# Reading a minibinder's interface with acyl carrier protein

The target is acyl carrier protein from Rhizobiaceae.

Target sequence: MEISGLPSRDASHQERTPIGNSRAEVAGRVREIIIEQLGVDAALAVDDASIVEDLGADSLELAQIVMMIEDEFDVEIPEEAADAITTVGTAIDFVVASTAKS

Starting binder sequence: SRKKKAIFFIRLLMEEVKDSSPDLYEDLEELKNLVRDGESREVIMEAISRIIERHPDQPETVMNNLRFLQNYLEKFQ

Structure prediction before any mutation:
Amino acid sequence: MEISGLPSRDASHQERTPIGNSRAEVAGRVREIIIEQLGVDAALAVDDASIVEDLGADSLELAQIVMMIEDEFDVEIPEEAADAITTVGTAIDFVVASTAKS
Amino acid sequence: SRKKKAIFFIRLLMEEVKDSSPDLYEDLEELKNLVRDGESREVIMEAISRIIERHPDQPETVMNNLRFLQNYLEKFQ
Repeated sequence: MEISGLPSRDASHQERTPIGNSRAEVAGRVREIIIEQLGVDAALAVDDASIVEDLGADSLELAQIVMMIEDEFDVEIPEEAADAITTVGTAIDFVVASTAKS
Repeated sequence: SRKKKAIFFIRLLMEEVKDSSPDLYEDLEELKNLVRDGESREVIMEAISRIIERHPDQPETVMNNLRFLQNYLEKFQ
């Protein structure tokens, strides 16, 4: 008797939707920006983490993160909205809301 | 826009160096004006490269910020 199916595969799972507007997809990409720019452990970049207080960003680093997010998602973050981005989760939520409008 | 964000970042960097490096502050103000005035990519890239070359003794954090800005400006269309 031959196995007719392949119940599982070892291939790495890299297929992604080209346009990632779901919150989960936005979250992954935002976390990558924050982790890389701040040099922090990925485990620390949880939604409730304060970018300044918990992750240690200064004003310039926060601006860099905002600028990289704008470039990554082709969105504009006005100054007032940037002031409200205090945690990883609020950054994700802003991007989700902004990309839903386009 | 990338232009407005570049100007914003330059202003923040100017505030960081205002008291410690007045010469860098002035050079950054000139760069900010070139970006605001819509100068060519070539002019802007030459200006940021010259800033980096003229201020080699800045703290590593400042130099990293200048390199971030340089890379951001390079990606302008």

All structures and binding effects described here are computed predictions, not experimental findings.

## 1. Mutant N65T/F68L

Can you tell whether N65T/F68L damages the interface?

Prediction: Yes, binding likely suffers greatly. In the binder's helix 4, Asn65 hydrogen-bonds to the target's Gln64, while Phe68 rests against Gln64, Met67 and Met68. The mutant cannot be placed reliably on the target. Shorter side chains may fail to reach these partners, but neither substitution can be blamed alone. The starting design remains the template, the best design so far, on which the next mutant is built.

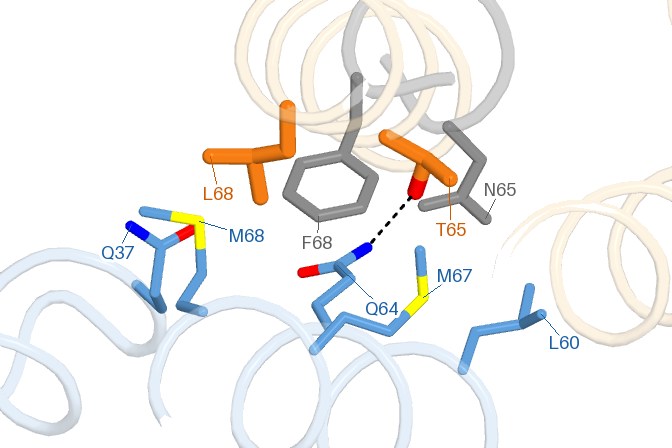
N65T/F68L near the target's Gln64, Met67 and Met68, with old side chains gray, new ones orange and target residues blue. The close-ups each come from a single predicted structure, whose polar contacts are dashed; the description keeps to bonds found in a majority of the models.

## 2. Mutant S1L/L12A

How does S1L/L12A compare with the template?

Prediction: It probably underperforms, and is set aside. The binder's Ser1, at the start of the chain, only grazes the target's Glu76, whereas Leu12 in helix 1 leans on the target's Leu60. Alanine offers much less nonpolar surface, a plausible cost, though the mutant has no dependable pose to check.

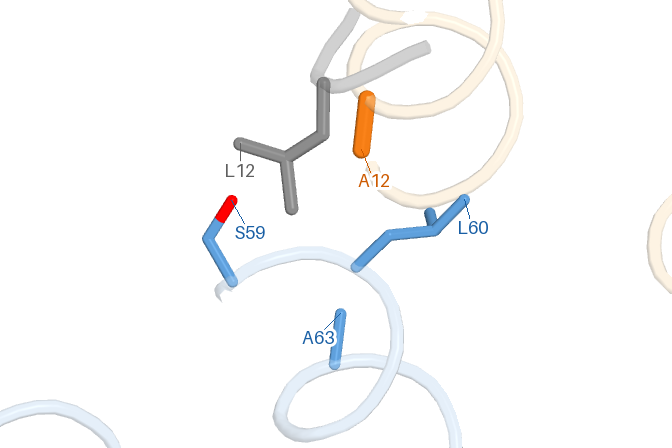
L12A beside the target's Ser59, Leu60 and Ala63.

## 3. Mutant E15D/E16D

Is binding diminished in the E15D/E16D mutant?

Prediction: No, it is expected to be enhanced. Both helix 1 side chains shorten by one carbon and keep their charge. Position 15 has no lasting target contact before or after, and Asp16 touches the target's Leu60 as Glu16 did. These contacts do not explain the gain. The mutant becomes the template.

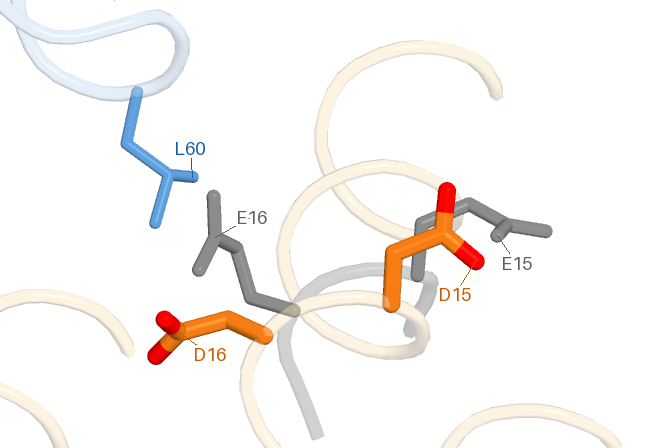
E15D/E16D with the target's Leu60.

## 4. Mutant S1P/F9L

Would S1P/F9L hurt how the binder sticks?

Prediction: Yes, it is predicted to hurt badly. In this template, Ser1 makes a backbone hydrogen bond to the target's Glu76, and Phe9 in helix 1 spans the target's Leu60, Gln64 and Met67. Proline constrains the backbone, and leucine lacks the broad ring. Either could matter; no credible pose emerges, and both are dropped.

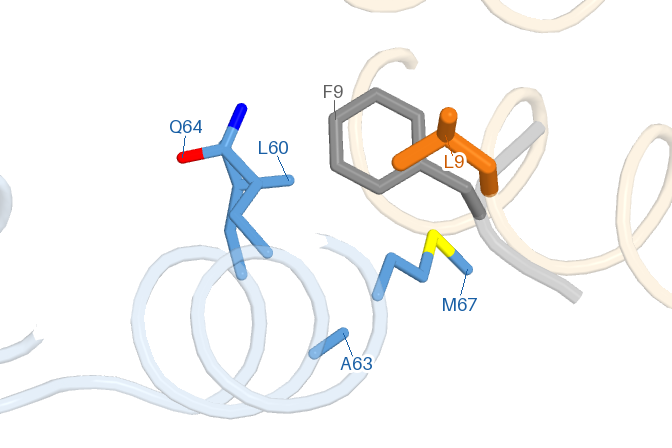
F9L among the target's Leu60, Ala63, Gln64 and Met67.

## 5. Mutant K5R/D16I

Does K5R/D16I damage the interface?

Prediction: Yes, binding likely suffers severely, so the template stands. Lys5 in the binder's helix 1 lies along the target's Met67 and Glu70, forms a salt bridge with Glu70 and hydrogen-bonds to the backbone of Ile77. Arg5 keeps all this and also reaches Val66, while the binder's Ile16 still meets the target's Leu60. The contacts leave the loss unexplained.

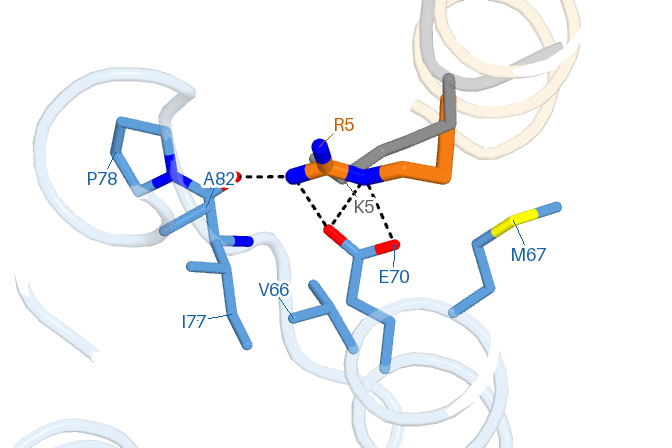
K5R near the target's Val66, Met67, Glu70 and Ile77.

## 6. Mutant K5R/F8A

How does K5R/F8A measure up to the template?

Prediction: It probably falls short, and is not kept. Arg5 retains its links to the target's Met67, Glu70 and Ile77, though it no longer nestles against Glu70. In the same helix, Phe8 only brushes the target's Ala63, and Ala8 makes no consistent contact. Arginine is common to this mutant and the previous one, which casts suspicion on it without isolating it.

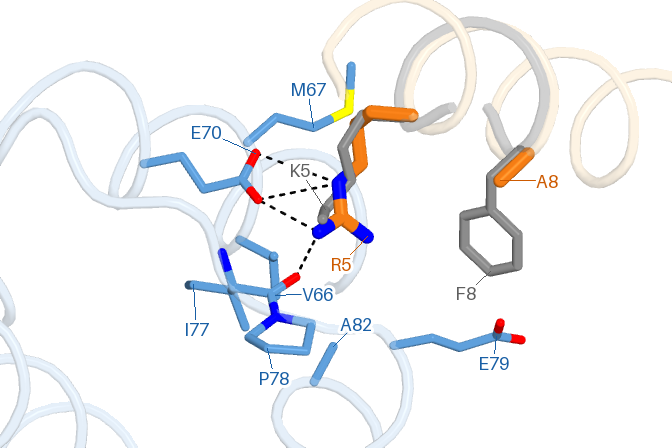
K5R/F8A with the target's Met67, Glu70, Ile77 and Glu79.

## 7. Mutant F9Y

Does F9Y diminish binding?

Prediction: No, modelled binding is enhanced. The binder's Tyr9 covers the target's Leu60, Gln64 and Met67 just as phenylalanine did, and adds a hydrogen bond to Gln64. This patch mixes nonpolar side chains with a polar amide, so a ring carrying a hydroxyl plausibly satisfies both. F9Y joins the template.

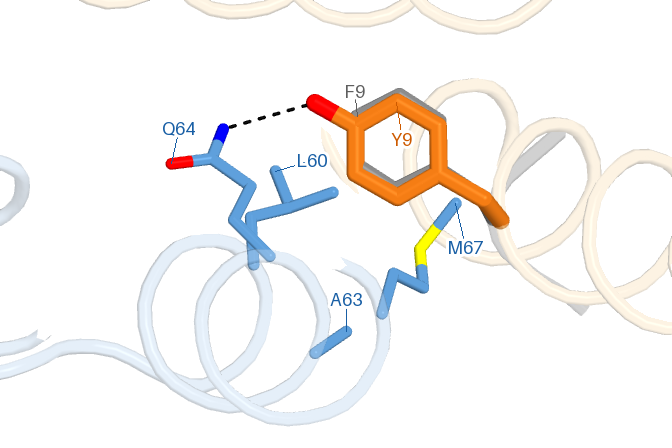
F9Y among the target's Leu60, Ala63, Gln64 and Met67.

## 8. Mutant K5R

Would K5R by itself hurt the binder's grip?

Prediction: Yes, a large loss is expected. Like Lys5, Arg5 touches the target's Met67, pairs with Glu70 and hydrogen-bonds to the Ile77 backbone; it also lies against Glu70. The contacts show no defect, yet every mutant with this arginine fares worse. Perhaps its flat guanidinium group fits less well than lysine's compact amine. Lys5 stays.

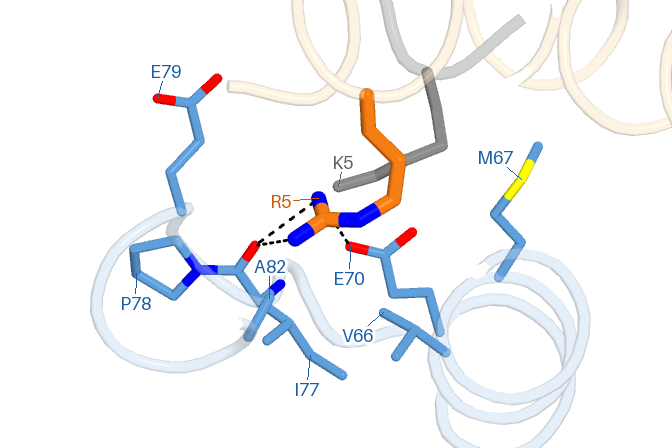
K5R near the target's Met67, Glu70 and Ile77.

## 9. Mutant R2H/Y9V

Can you say whether R2H/Y9V harms the interface?

Prediction: Yes, binding likely suffers heavily, and neither substitution is kept. Arg2 in the binder's helix 1 forms a salt bridge with the target's Asp71, which a shorter, mostly neutral histidine would struggle to replace. Valine at position 9 has neither tyrosine's ring nor its hydroxyl. With no trustworthy pose, both explanations remain conjecture.

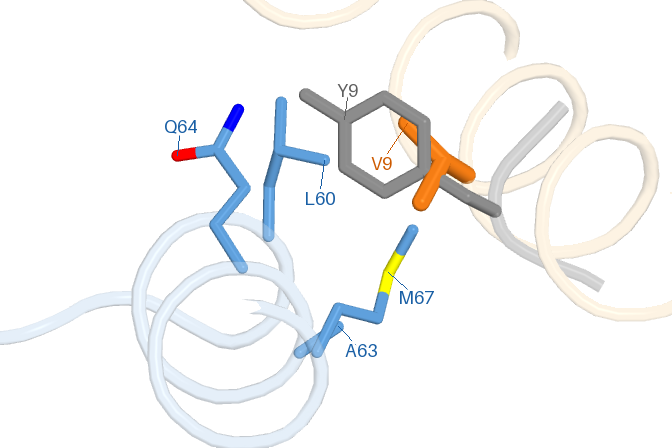
Y9V beside the target's Leu60, Gln64 and Met67.

## 10. Mutant Y9T

How would you rate Y9T against the template?

Prediction: It probably underperforms. Thr9 still touches the target's Leu60 and Met67 but loses Gln64, hydrogen bond included. Elsewhere, the binder's Phe8 settles against the target's Ala63, and its Asp16 leaves Leu60. A hydroxyl evidently is not enough without the ring's reach and breadth. Tyr9 stays.

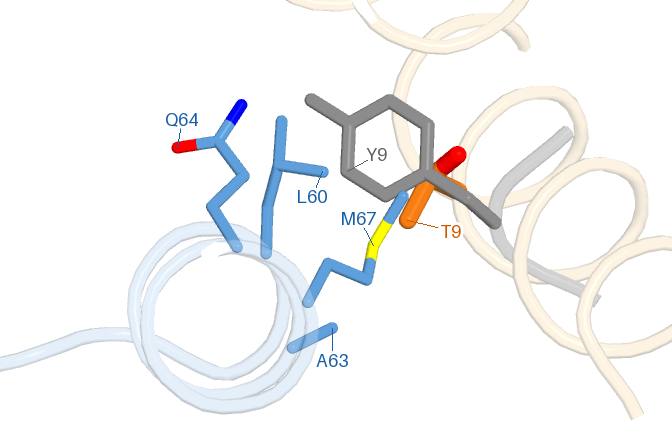
Y9T with the target's Leu60, Ala63, Gln64 and Met67.

## 11. Mutant Y9R/D16L

Is binding weakened in Y9R/D16L?

Prediction: Yes, computed binding is sharply diminished, and the template is unchanged. The binder's Tyr9 and Asp16 both border the target's Leu60, but the mutant's placement is uncertain. Arginine would bring a charge to a largely nonpolar patch, which may be costly, although the effect of Leu16 cannot be separated out.

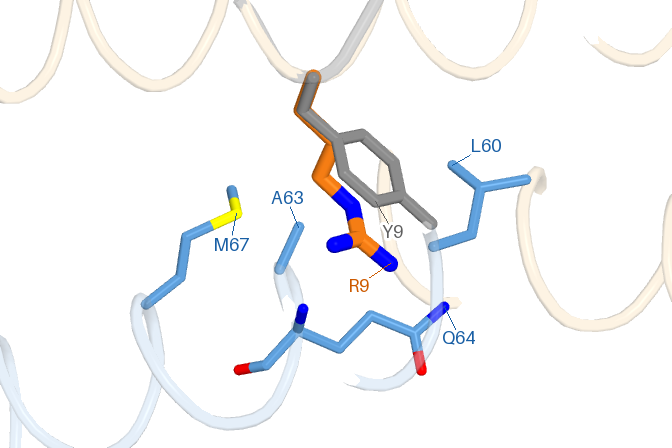
Y9R, with the mutant laid onto the earlier design's pose, near the target's Leu60, Gln64 and Met67.

## 12. Mutant E53Y

Would E53Y hurt how the binder sticks?

Prediction: No, it likely has no real effect. Position 53 sits in the binder's helix 3, and neither glutamate nor tyrosine there engages the target consistently. An aromatic ring presumably adds little without a surface to meet. The template keeps Glu53.

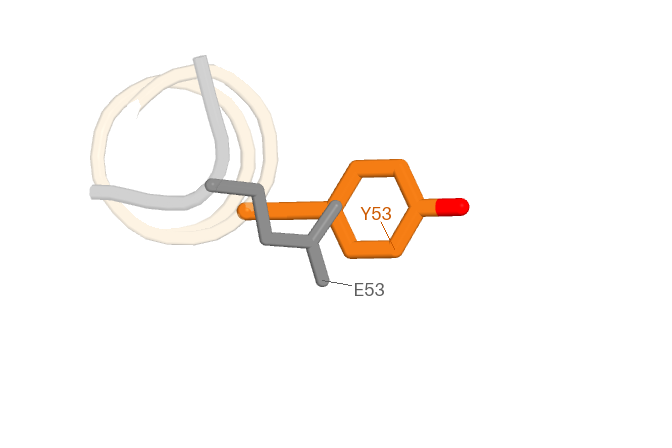
E53Y, with no target residue close enough to be drawn.

## 13. Mutant R2E/F68K

Does R2E/F68K do the interface any damage?

Prediction: Yes, binding likely suffers greatly. Glu2 would put a negative charge where Arg2 pairs with the target's Asp71. Lys68 would put a positive one where Phe68 covers the target's Gln64, Met67 and Met68. Repulsion and lost nonpolar packing are both plausible, but no reliable pose is found. Both substitutions are discarded.

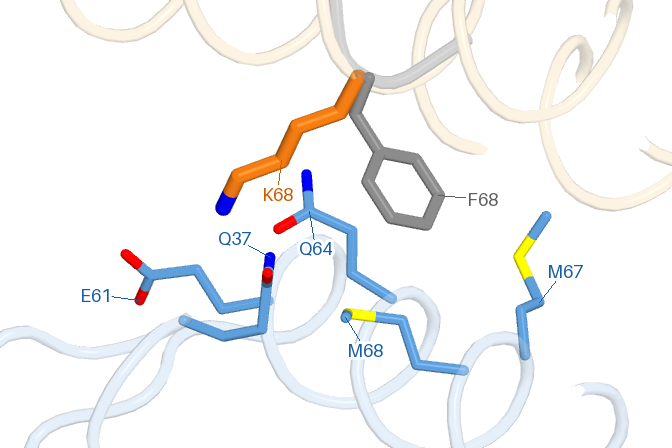
F68K, with the mutant laid onto the earlier design's pose, near the target's Gln64, Met67 and Met68.

## 14. Mutant L12I

Where does L12I stand relative to the template?

Prediction: It probably underperforms. The binder's Ile12 contacts the target's Leu60 just as Leu12 does, so the partner alone explains nothing. Isoleucine has the same size but branches nearer the backbone, which may alter the fit or suit helix 1 less well. Leu12 is retained.

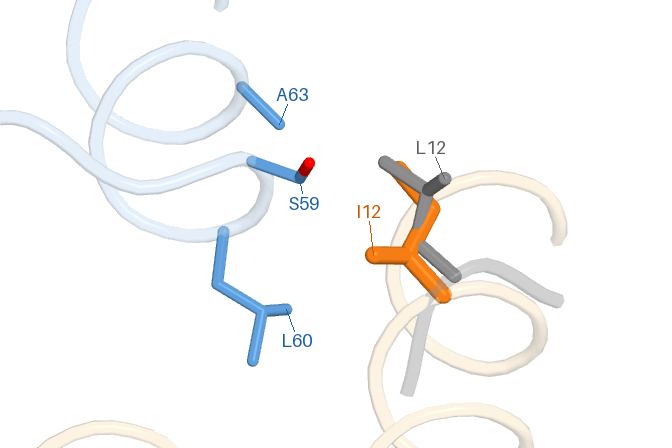
L12I beside the target's Ser59, Leu60 and Ala63.

## 15. Mutant E46R/T61K

Is binding diminished with E46R/T61K?

Prediction: No, it is predicted to be enhanced. In helix 4, Thr61 has no stable target contact, whereas Lys61 forms salt bridges with the target's Asp58 and Glu61. Position 46 in helix 3 stays out of contact as either residue. The new bridges are the visible explanation, though Arg46 may also help by making the binder more positive toward an acidic target. Both enter the template.

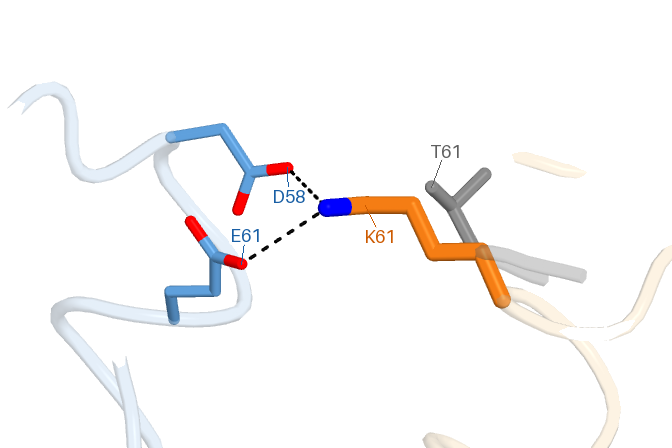
T61K with the target's Asp58 and Glu61.

## 16. Mutant L12A

Would L12A alone loosen the binder's hold?

Prediction: Yes, it is expected to hurt considerably. Ala12 still touches the target's Leu60, and the binder's Lys75 gains a salt bridge with the target's Asp71, yet this does not compensate. Together with L12I, the result suggests that position 12 needs both leucine's bulk and its shape. The template stands.

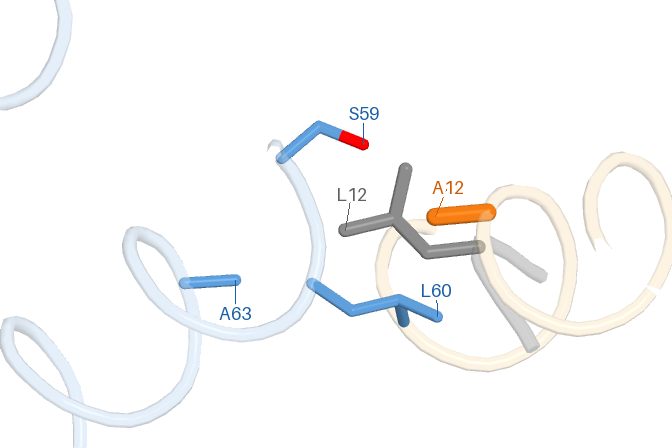
L12A near the target's Ser59, Leu60 and Ala63.

## 17. Mutant F8H/K61D

Can you tell whether F8H/K61D impairs the interface?

Prediction: Yes, binding likely suffers badly, and the mutant is dropped. In this template Phe8 rests against the target's Glu79, and Lys61 bridges to its Asp58 and Glu61. Neither His8 nor Asp61 holds a contact. Aspartate is probably repelled by that acidic pair, although losing Phe8 may contribute too.

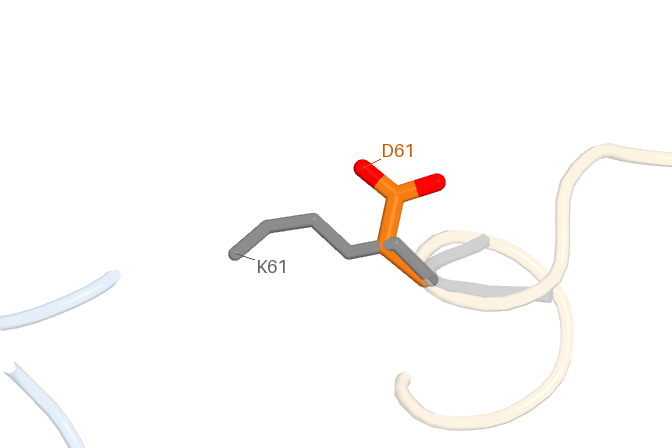
K61D, with the old binder laid onto the new pose and no target residue close enough to be drawn.

## 18. Mutant L12I/N65L

How does L12I/N65L fare against the template?

Prediction: It probably underperforms by a wide margin, and is not adopted. Leu12 normally meets the target's Leu60, and Asn65 hydrogen-bonds to its Gln64, which a leucine side chain cannot do. The mutant's pose is unresolved. L12I alone cost less on an earlier template, hinting that Asn65 matters as well.

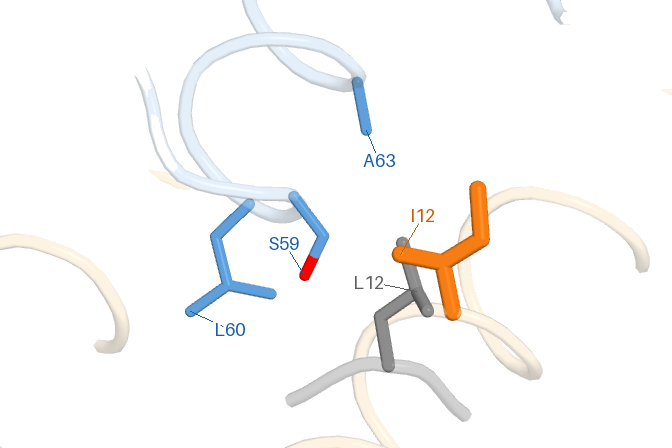
L12I alongside the target's Ser59, Leu60 and Ala63.

## 19. Mutant L13M/Y72H

Does L13M/Y72H diminish binding?

Prediction: Yes, modelled binding is diminished. Met13 in helix 1 keeps leucine's contact with the target's Leu60. His72 in helix 4 keeps tyrosine's contact with the target's Met67 and adds a hydrogen bond to Asp71, while the binder's Phe68 gains the target's Gln37. These extra contacts do not account for the loss, and neither substitution is kept.

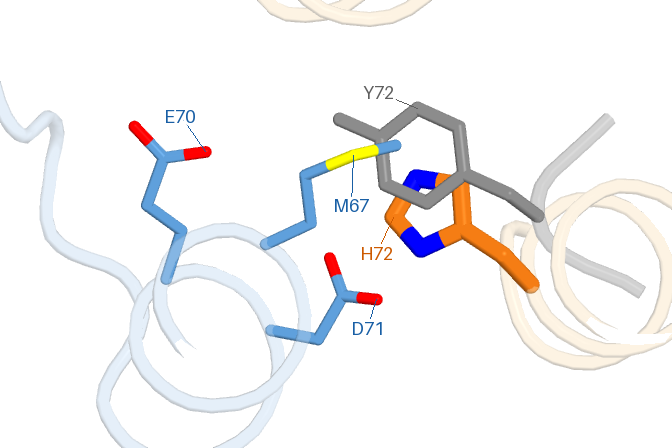
Y72H near the target's Met67, Glu70 and Asp71.

## The best design and what the target asks for

The best design is mutant 15, carrying F9Y/E15D/E16D/E46R/T61K. It is predicted to bind far better than the starting design, with a confidently modelled interface.

Final binder sequence: SRKKKAIFYIRLLMDDVKDSSPDLYEDLEELKNLVRDGESREVIMRAISRIIERHPDQPEKVMNNLRFLQNYLEKFQ

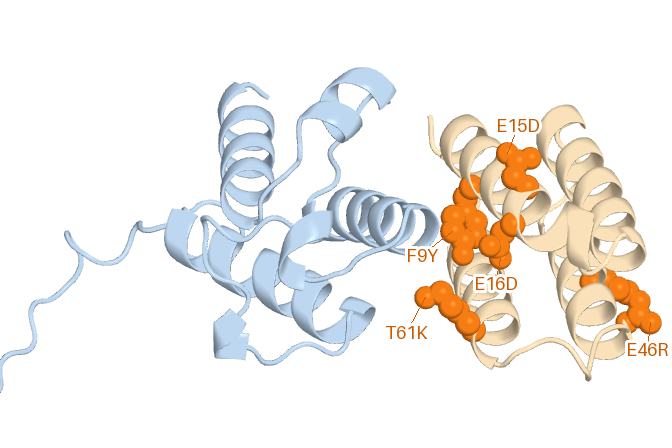
The whole final complex, with the target pale blue, the binder pale orange and side chains that differ from the start shown as orange spheres.

The predictions favor a nonpolar core supplied by the binder's helices 1 and 4. Leu12 and Leu13 meet the target's Leu60, with Asp16 alongside; Phe68 and Tyr72 cover its Met67; and Tyr9 spans both. The best-supported choices, tested singly, are tyrosine at 9 and leucine at 12. The target's Gln64 takes hydrogen bonds from Tyr9 and Asn65.

Around that core, they favor positive side chains facing the target's acids: Arg2 at Asp71, Lys5 at Glu70 and Lys61 at Asp58 and Glu61. Position 5, which also bonds to the target's Ile77 backbone, prefers lysine to arginine. The binder's Ser1 and Phe8 add contacts with the target's Glu76 and Glu79.

The predictions argue against a small side chain at 9 and against alanine or isoleucine at 12. On weaker evidence, from paired substitutions, they also discourage acids at 2 or 61, branched nonpolar residues at 16, and replacing Asn65 or Phe68.